Side-chain swaps in an antibody Fv against a Peptoniphilus DUF1492 protein

Target, the DUF1492 domain-containing protein or possibly one domain of it: MTKKEFREIIYLDHLINSKLRLLDNLKSSRLQVKGMQLKSDVVQVSKQGNKQEDLIIRILDLEKEITKDIDKLIREKKKAKTIIDKLDGPYKVIMSMRYLECMKWEEIAYRLDYSIQAVYKIHGQALKRVE

Starting Fv: VH: EVQLLESGPELVRLGASVKVSCKASGYTFSDYDDYWVKQSHGKSLEWIGYIEYDMGETSYNQKFKGKATLTVDKSSSTAFMHLNSLTSEDSAVYYCARLEWDDDTDEEYNYWGQGTSVTVSS VL: DIVMTQAAPSVPVTPGESVSISCRSSKSVLGSNGELALYWFLQRPGQSPQLLIYRASNRASGVPDRFSGSGSGTAFTLRISKVEAEDVGVYYCMQGLRFPSTFGGGTKLDVK

Predicted starting complex, target first:
């Protein structure tokens, strides 16, 4: 795997999390629309019904997208794990934290008690070893 | 070769905010690595924080958490440092810097901006 | 934080003489990759810092061979042989291993 292919794991993880947040927002909006309909204002029912159907369609479509992205993420992590498992010492540790656990650089540095610069250098050395 | 160009000197009021820019030119092999350093007059250098260009991930010296905020505009190759709630102790020269490692030659390179003087007046 | 100590705040020197600048770290700066994350910088008057030495002993590109670094563990030395007038400035050591990265207090080289 190239450096670019490893980075795509991180991008895909971020994309999935963003879509999960959007899904939560859409589901909350649906509950708010349902709550307004319970106020018993009959004149407004037809507009609320169409808005609810639009939200349901968006929710279902987003759920399908998320499932597809998760399946892709699992496949890419399996590829990465095969490569990372061939590394030793600090190189394996940092690559596992970054690309298998999708950990942020600051957290990796904190857990290892290293500076950001030290983590990045060991990461660069690890990438050279998997080429 | 990389050149780092910082924004010009700032004279700001107590309690105000300031934003310092650092524009990189002559793109290099590194996707990350703008860090910021404070130098108060007649004193040593202090590491403020670090920002990574690819994801915008940041790390701050605990001393500067809540004081400094780092951001990046990837399309213009420009990093920014925002300092809030300025006090006289924030008067200093602020440098952006970049440390790079060439994996072919195993050499390390270091680039610094020219420094941005920030003066906080009452 | 790792404390970086430069015991001498200034050193007077005559051009053509040799000088050594000392730096001590409160903890080892040897990384798990086997490298010393110890750096030396020069800041000339009115200028930004300039990297002189990386990994304790490696000269940065463009740095004259009269500059050399040595040391291990927690004690480090920058040596300048045949000092020249343009070597005036403040010399800082820095550790880049532990968060946060930290600098020494600096040693001013006062070239007569």
């Amino acid at each position: 795997m190239t450096k670019k292919e490893f980075r795509e794991i991180i991008y895909l993880d971020h994309l999935i999390n963003s879509k999960l947040r959007l899904l939560d927002n859409l589901k909350s909006s649906r509950l708010q629309v349902k709550g307004m309909q319970l106020k018993s204002d009959v004149v407004q029912v037809s507009k609320q019904g169409n808005k609810q159907e639009d939200l349901i369609i968006r929710i279902l479509d987003l759920e399908k997208e998320i499932t597809k992205d998760i399946d892709k993420l699992i496949r890419e992590k399996k590829k990465a794990k095969t490569i990372i498992d061939k590394l030793d010492g600090p190189y394996k540790v940092i690559m596992s934290m970054r690309y298998l656990e999708c950990m942020k650089w600051e957290e990796i540095a904190y857990r290892l008690d290293y500076s950001i610069q030290a983590v990045y250098k060991i990461h660069g050395q690890a990438l050279k070893r998997v080429e | 070769e990389v050149q780092l160009l910082e924004s010009g000197p700032e004279l700001v009021r107590l309690g105000a905010s300031v934003k310092v820019s650092c524009k990189a030119s002559g793109y290099t092999f590194s996707d990350y690595d703008d860090y910021w350093v404070k130098q108060s007059h007649g004193k040593s250098l202090e590491w403020i924080g670090y920002i990574e260009y690819d994801m915008g991930e940041t790390s701050y010296n605990q001393k500067f958490k809540g004081k400094a905020t780092l951001t990046v505009d990837k399309s213009s190759s420009t990093a920014f440092m925002h300092l809030n709630s300025l006090t006289s102790e924030d008067s200093a020269v602020y440098y952006c810097a970049r440390l790079e490692w060439d994996d072919d030659t195993d050499e390390e390179y270091n680039y610094w901006g020219q420094g941005t003087s920030v003066t906080v007046s009452s | 934080d790792i404390v970086m100590t430069q015991a001498a705040p200034s050193v007077p020197v005559t051009p053509g003489e040799s000088v050594s600048i000392s730096c001590r770290s409160s903890k080892s700066v040897l990384g798990s990759n086997g490298e010393l994350a110890l750096y030396w910088f020069l800041q000339r008057p009115g200028q930004s810092p300039q990297l002189l030495i990386y990994r304790a002993s490696n000269r940065a590109s463009g740095v004259p061979d009269r500059f050399s670094g040595s040391g291990s563990g927690t004690a480090f030395t920058l040596r300048i042989s045949k000092v020249e007038a343009e070597d005036v400035g403040v010399y800082y050591c820095m550790q880049g291993l532990r968060f946060p990265s930290t600098f020494g207090g600096g040693t001013k080289l006062d070239v007569k």

The site was largely helical. It included a patch around target Arg7 and Tyr11, a region around Arg98, Trp105 and Glu106, a loop from Asp113 to Ser115, and a lysine-bearing helical stretch from Ile116 to Lys128. Binder residues are marked VH or VL and numbered sequentially along each chain; unmarked residues belong to the target.

All structures, and all verdicts on whether binding rose, fell or held, came from computation rather than measurement. Each step was compared with the parent sequence, the best design up to that point.

Step 1 changed VH Asp103 to Val and VL Leu97 to Gln, for a predicted gain. VH Val103 lay against Gly124 and Gln125, whereas the aspartate had made a backbone hydrogen bond to Lys128. VL Leu97 had rested on Tyr114 and bonded to the Ser115 backbone; the glutamine instead hydrogen-bonded to the side chain and backbone of Asp113. A small nonpolar group on the helix and a hydrogen-bond donor at the acidic loop were both plausible contributors. This design became the parent sequence.

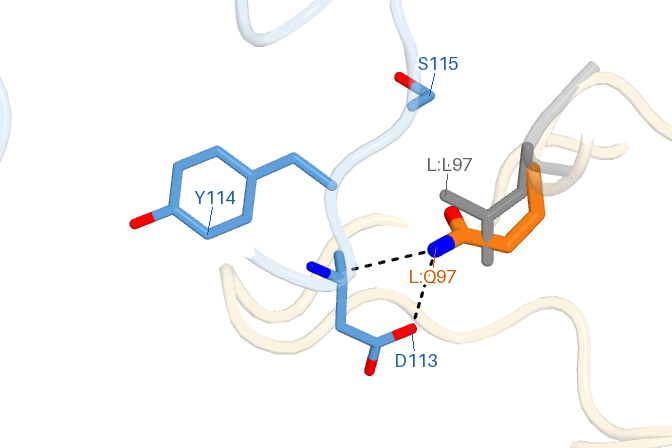
VL Leu97 to Gln near target Asp113, Tyr114 and Ser115, with the old binder overlaid on the new pose (old side chain gray, new orange, target blue). These views use one predicted model apiece and draw its polar contacts as dashes; some don't hold up in repeat predictions, and the text doesn't count them.

Step 2, VH Asp54 to Ala with VH Glu57 to Ala, brought a large predicted loss. VH Asp54 had formed a salt bridge with Arg7, and VH Glu57 had paired with Arg98 and hydrogen-bonded to the Trp105 backbone. Alanine could supply none of these links, and the binder shifted. The two acids probably helped hold the pose, and both were retained.

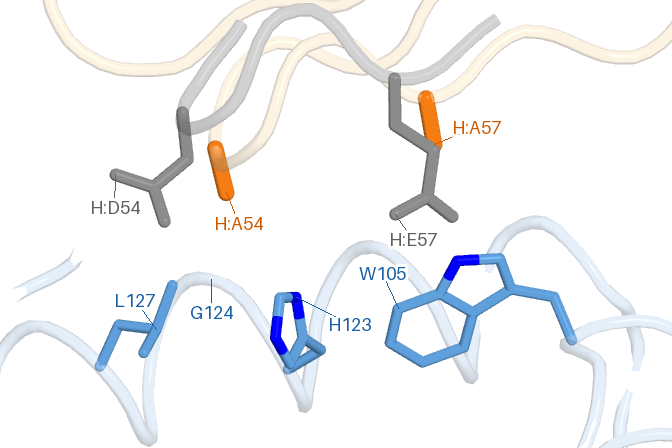
VH Asp54 to Ala and VH Glu57 to Ala with target Trp105, His123, Gly124 and Leu127, the old binder overlaid on the new pose.

In step 3, VH Trp101 to Asn, VH Asp106 to Trp and VL Leu30 to Tyr were predicted to be tolerated. VH 101 exchanged packing on Tyr120 for contact with Lys121 and a hydrogen bond to Gln117. VH 106 gave up its Lys121 salt bridge but lay against Lys121 and Gln125, while VL 30 stayed peripheral. The exchanges may have balanced out, and the parent sequence stood.

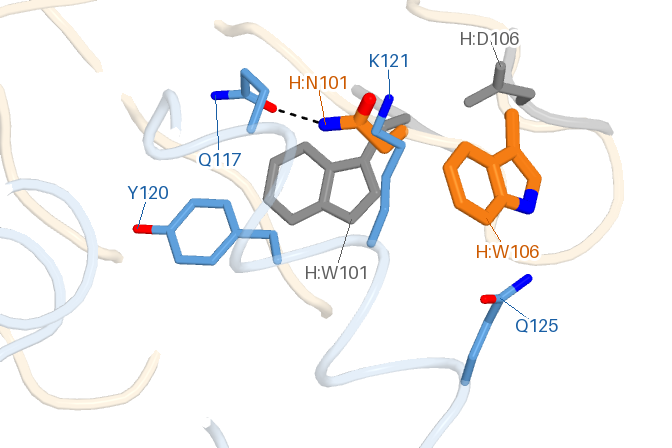
VH Trp101 to Asn and VH Asp106 to Trp among target Gln117, Tyr120, Lys121 and Gln125.

Step 4 combined VH Asp33 to Leu, VH Leu99 to Asn and VH Asn110 to Phe, leaving predicted binding about level. VH Leu33 sacrificed a hydrogen bond to Tyr120 but added nonpolar contact with Ile116. VH 99 drew back from Gln117, and VH 110 had no lasting target contact in either form. The set was not adopted.

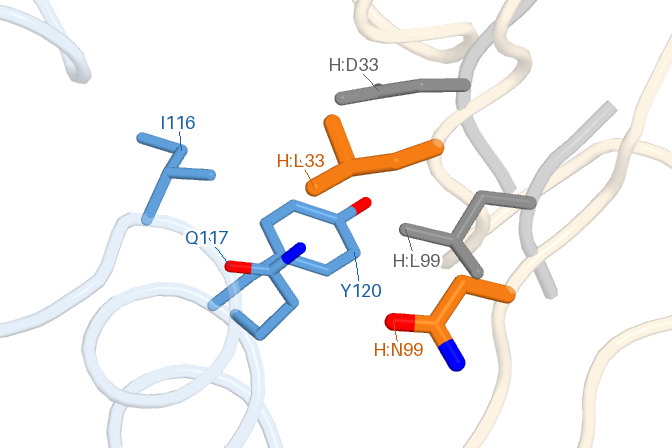
VH Asp33 to Leu and VH Leu99 to Asn near target Ile116, Gln117 and Tyr120.

VL Arg98 to Asn and VL Phe99 to Leu, in step 5, were predicted to be neutral. The arginine had only grazed Tyr110 in this parent sequence, so there was little to lose. VL Leu99 kept the contact with Glu106 and also reached Ile116, while VH Asp33 lost its hydrogen bond to Tyr120. The parent sequence was unchanged.

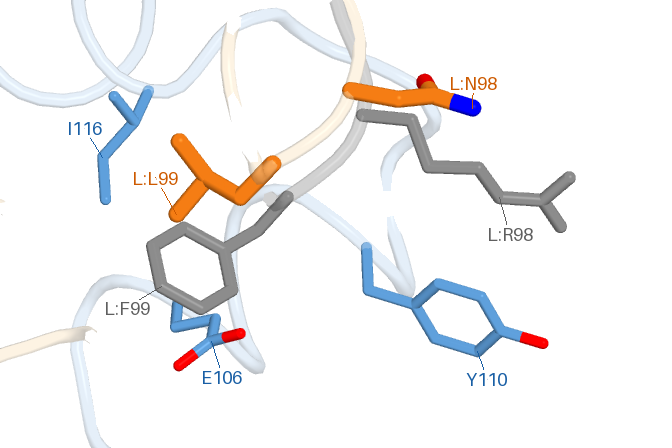
VL Arg98 to Asn and VL Phe99 to Leu with target Glu106, Tyr110 and Ile116.

Step 6 made VH Asp31 to Asn, VH Asp33 to Leu and VH Leu99 to Asn, a set predicted to be advantageous. VH 31 left its Lys3 salt bridge and settled against Tyr120. VH Leu33 moved from Tyr120 to Ile116, a natural partner for leucine, and VH Asn99 again only brushed Gln117. VH Glu52 now hydrogen-bonded to Tyr120. Comparison with step 4 pointed toward VH Asn31, although that step had also altered VH 110. All three swaps were carried forward.

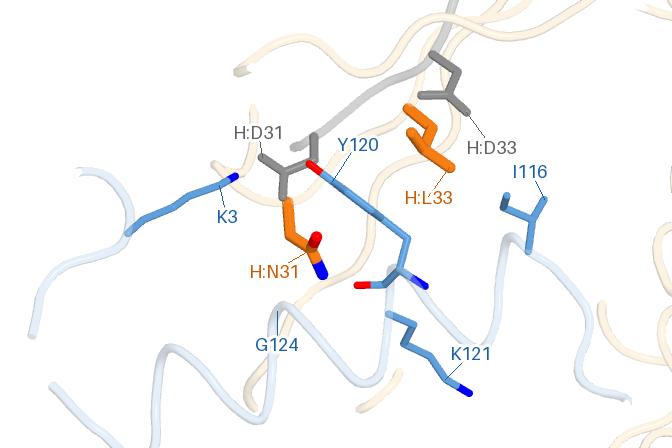
VH Asp31 to Asn and VH Asp33 to Leu with target Lys3, Ile116, Tyr120, Lys121 and Gly124.

Step 7 paired VH Glu52 to Pro with VH Asp106 to Trp and was predicted to be damaging. Proline still touched Trp105 but lost both packing and hydrogen bonding with Tyr120, and nearby VH Asp54 switched from Arg7 to Arg98. VH Trp106 traded polar links to Lys121 and Gln125 for packing on those residues and Ile122. That tryptophan had been tolerated in step 3, making the proline the likelier cause. Neither swap was kept.

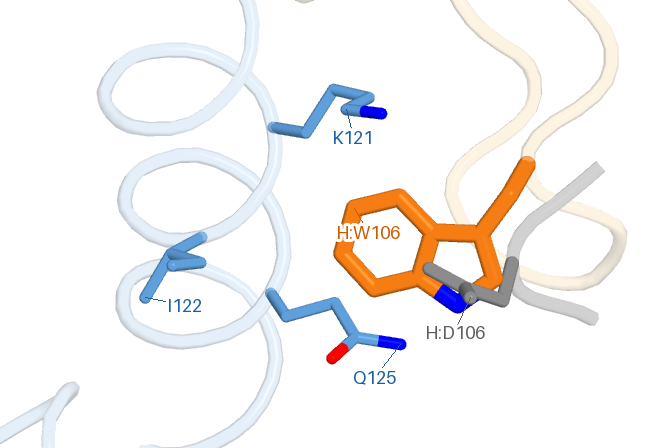
VH Asp106 to Trp beside target Lys121, Ile122 and Gln125.

For step 8, VH Leu33 to Ile, VH Glu57 to Ile and VL Ser32 to Gly, the predicted loss was large. VH Ile57 lay against Ile10 and His14, abandoning the glutamate's links to Arg98, Lys104 and Trp105. VH 33 slid from Ile116 to Tyr120, and VL Gly32 kept only the backbone bond to Asp113, losing serine's other contacts with the loop. Nonpolar packing apparently could not replace the polar links, and the set was dropped.

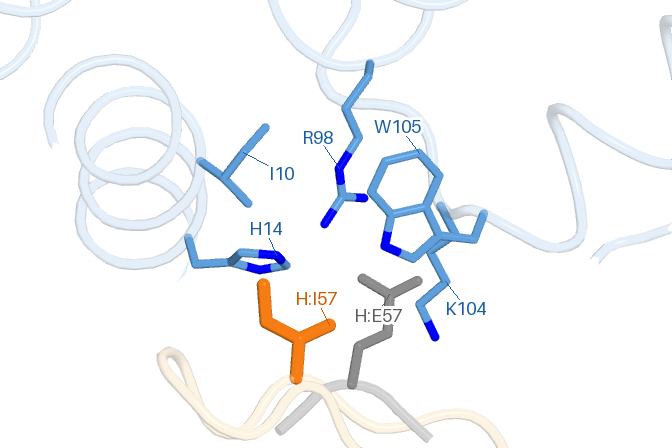
VH Glu57 to Ile with target Ile10, His14, Arg98, Lys104 and Trp105.

Step 9 tried VL Leu30 to Ser and VL Ser32 to Thr, with little predicted change. Threonine retained a hydroxyl, preserved the bonds to Asp113 and the contact with Tyr114, and added a bond to the Leu112 backbone. VL 30 remained at the margin. The parent sequence stayed in place.

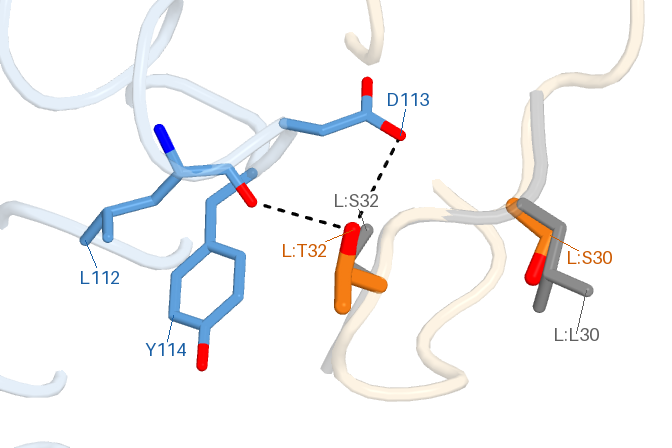
VL Leu30 to Ser and VL Ser32 to Thr by target Leu112, Asp113 and Tyr114.

A pairing of VH Glu57 to Arg and VL Tyr39 to Phe in step 10 was predicted to be severely damaging. The arginine found a salt bridge with Glu106, but the links to Arg98 and Trp105 vanished, the pose moved, and VH Asp54 lost Arg7. VL Tyr39 had scarcely reached Gln117, so the charge reversal was the more probable cause. Alanine, isoleucine and arginine at VH 57 had each accompanied a large predicted loss, though always alongside other swaps. Glutamate stayed.

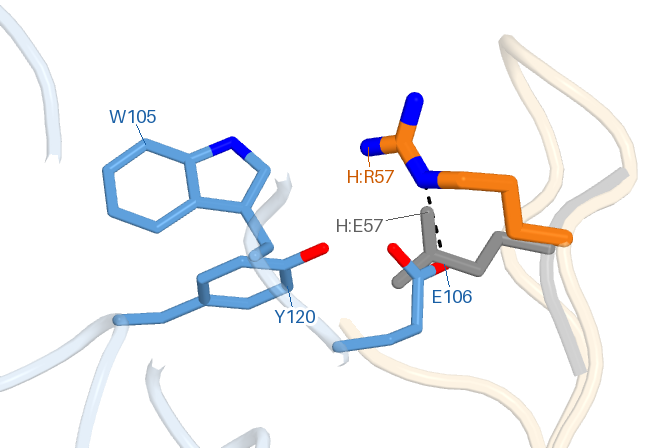
VH Glu57 to Arg with target Trp105, Glu106 and Tyr120, the old binder overlaid on the new pose.

Step 11, VH Glu52 to Pro with VL Leu30 to Ile, gave a predicted loss. VL 30 gave up only a faint contact with Asp113. As in step 7, VH 52 lost Tyr120 and VH Asp54 lost its salt bridge to Arg7, suggesting that the rigid proline disturbed the surrounding CDR-H2 loop. Both swaps were discarded.

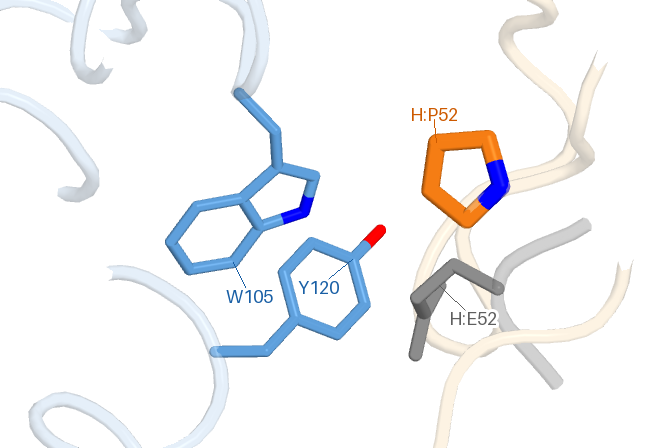
VH Glu52 to Pro beside target Trp105 and Tyr120.

Step 12 introduced VH Asp104 to Ser and VL Gly31 to His, which were predicted to be damaging. Serine forfeited the salt bridge to Lys128. Histidine added packing on Tyr114 and Ala118 where glycine had hardly met the target, but neighboring VL Ser32 lost its hydrogen bonds to Asp113. Either disruption could have been responsible, and the parent sequence was retained.

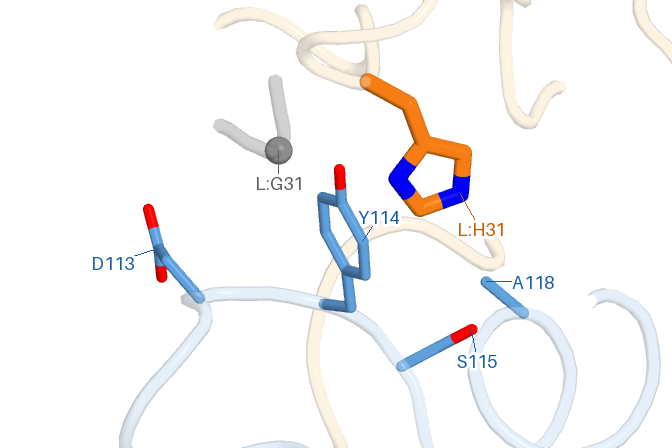
VL Gly31 to His near target Asp113, Tyr114, Ser115 and Ala118.

In step 13, VH Ser30 to Gly and VL Phe99 to Trp were predicted to be tolerated. VH 30 only skimmed Lys3 before and after. The larger ring at VL 99 loosened its contact with Glu106 at no evident cost. Neither swap was carried forward.

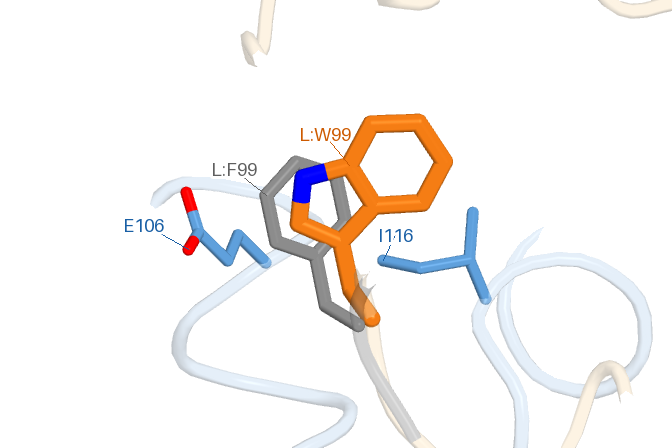
VL Phe99 to Trp near target Glu106 and Ile116.

Step 14 changed VH Tyr32 to Phe and VL Phe99 to Leu, producing a predicted gain. VH 32 stayed at the fringe of Tyr120, while VL Leu99 added Ile116 to its Glu106 contact. VH Asn31 gained a bond to the Tyr120 backbone and VL Arg98 paired with Asp113, though VH Glu52 and VH Asp106 each lost a hydrogen bond. The leucine had been part of a neutral pair in step 5, so the contacts did not settle which swap mattered. Both were kept.

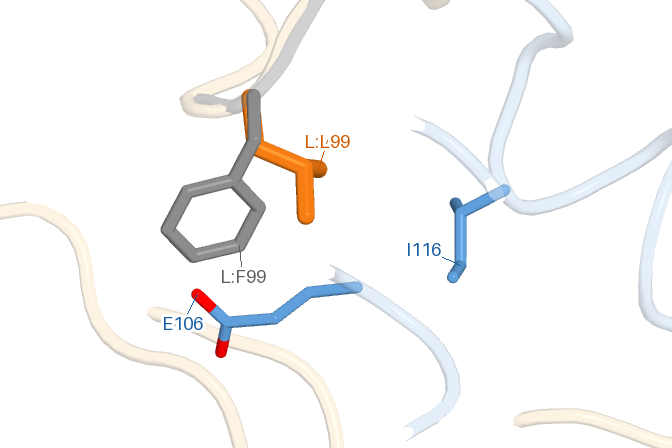
VL Phe99 to Leu beside target Glu106 and Ile116.

This design was the best overall, with a confidently modelled interface and a large predicted gain over the start. It carried VH Asn31, Phe32, Leu33, Asn99 and Val103, with VL Gln97 and Leu99.

Final Fv: VH: EVQLLESGPELVRLGASVKVSCKASGYTFSNFLDYWVKQSHGKSLEWIGYIEYDMGETSYNQKFKGKATLTVDKSSSTAFMHLNSLTSEDSAVYYCARNEWDVDTDEEYNYWGQGTSVTVSS VL: DIVMTQAAPSVPVTPGESVSISCRSSKSVLGSNGELALYWFLQRPGQSPQLLIYRASNRASGVPDRFSGSGSGTAFTLRISKVEAEDVGVYYCMQGQRLPSTFGGGTKLDVK

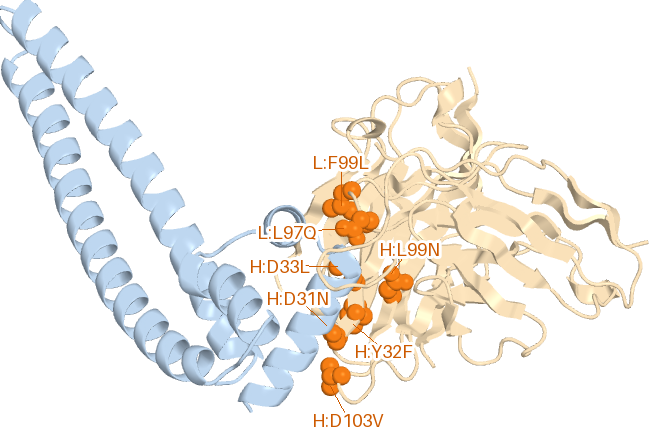
The final complex, with the target pale blue, the binder pale orange and side chains that differ from the start as orange spheres.

For this target, the predictions favored acids facing its basic residues: above all VH Glu57 at Arg98 and the Trp105 backbone, supported by VH Asp54 at Arg7 and probably VH Asp104 at Lys128. They favored hydrogen-bond donors at Asp113, namely VL Gln97 and serine or threonine at VL 32. The best design also placed leucines at VH 33 and VL 99 against Ile116, valine at VH 103 against Gly124, and VH Asn31 and VH Glu52 against Tyr120. VL 30 and VH 30 appeared permissive.

The predictions argued against removing or reversing the charge at VH 57, placing proline at VH 52, and, less certainly, adding bulk at VL 31 or removing the hydroxyl at VL 32. Extra packing did not appear to compensate when the links to Arg98 or Asp113 were broken.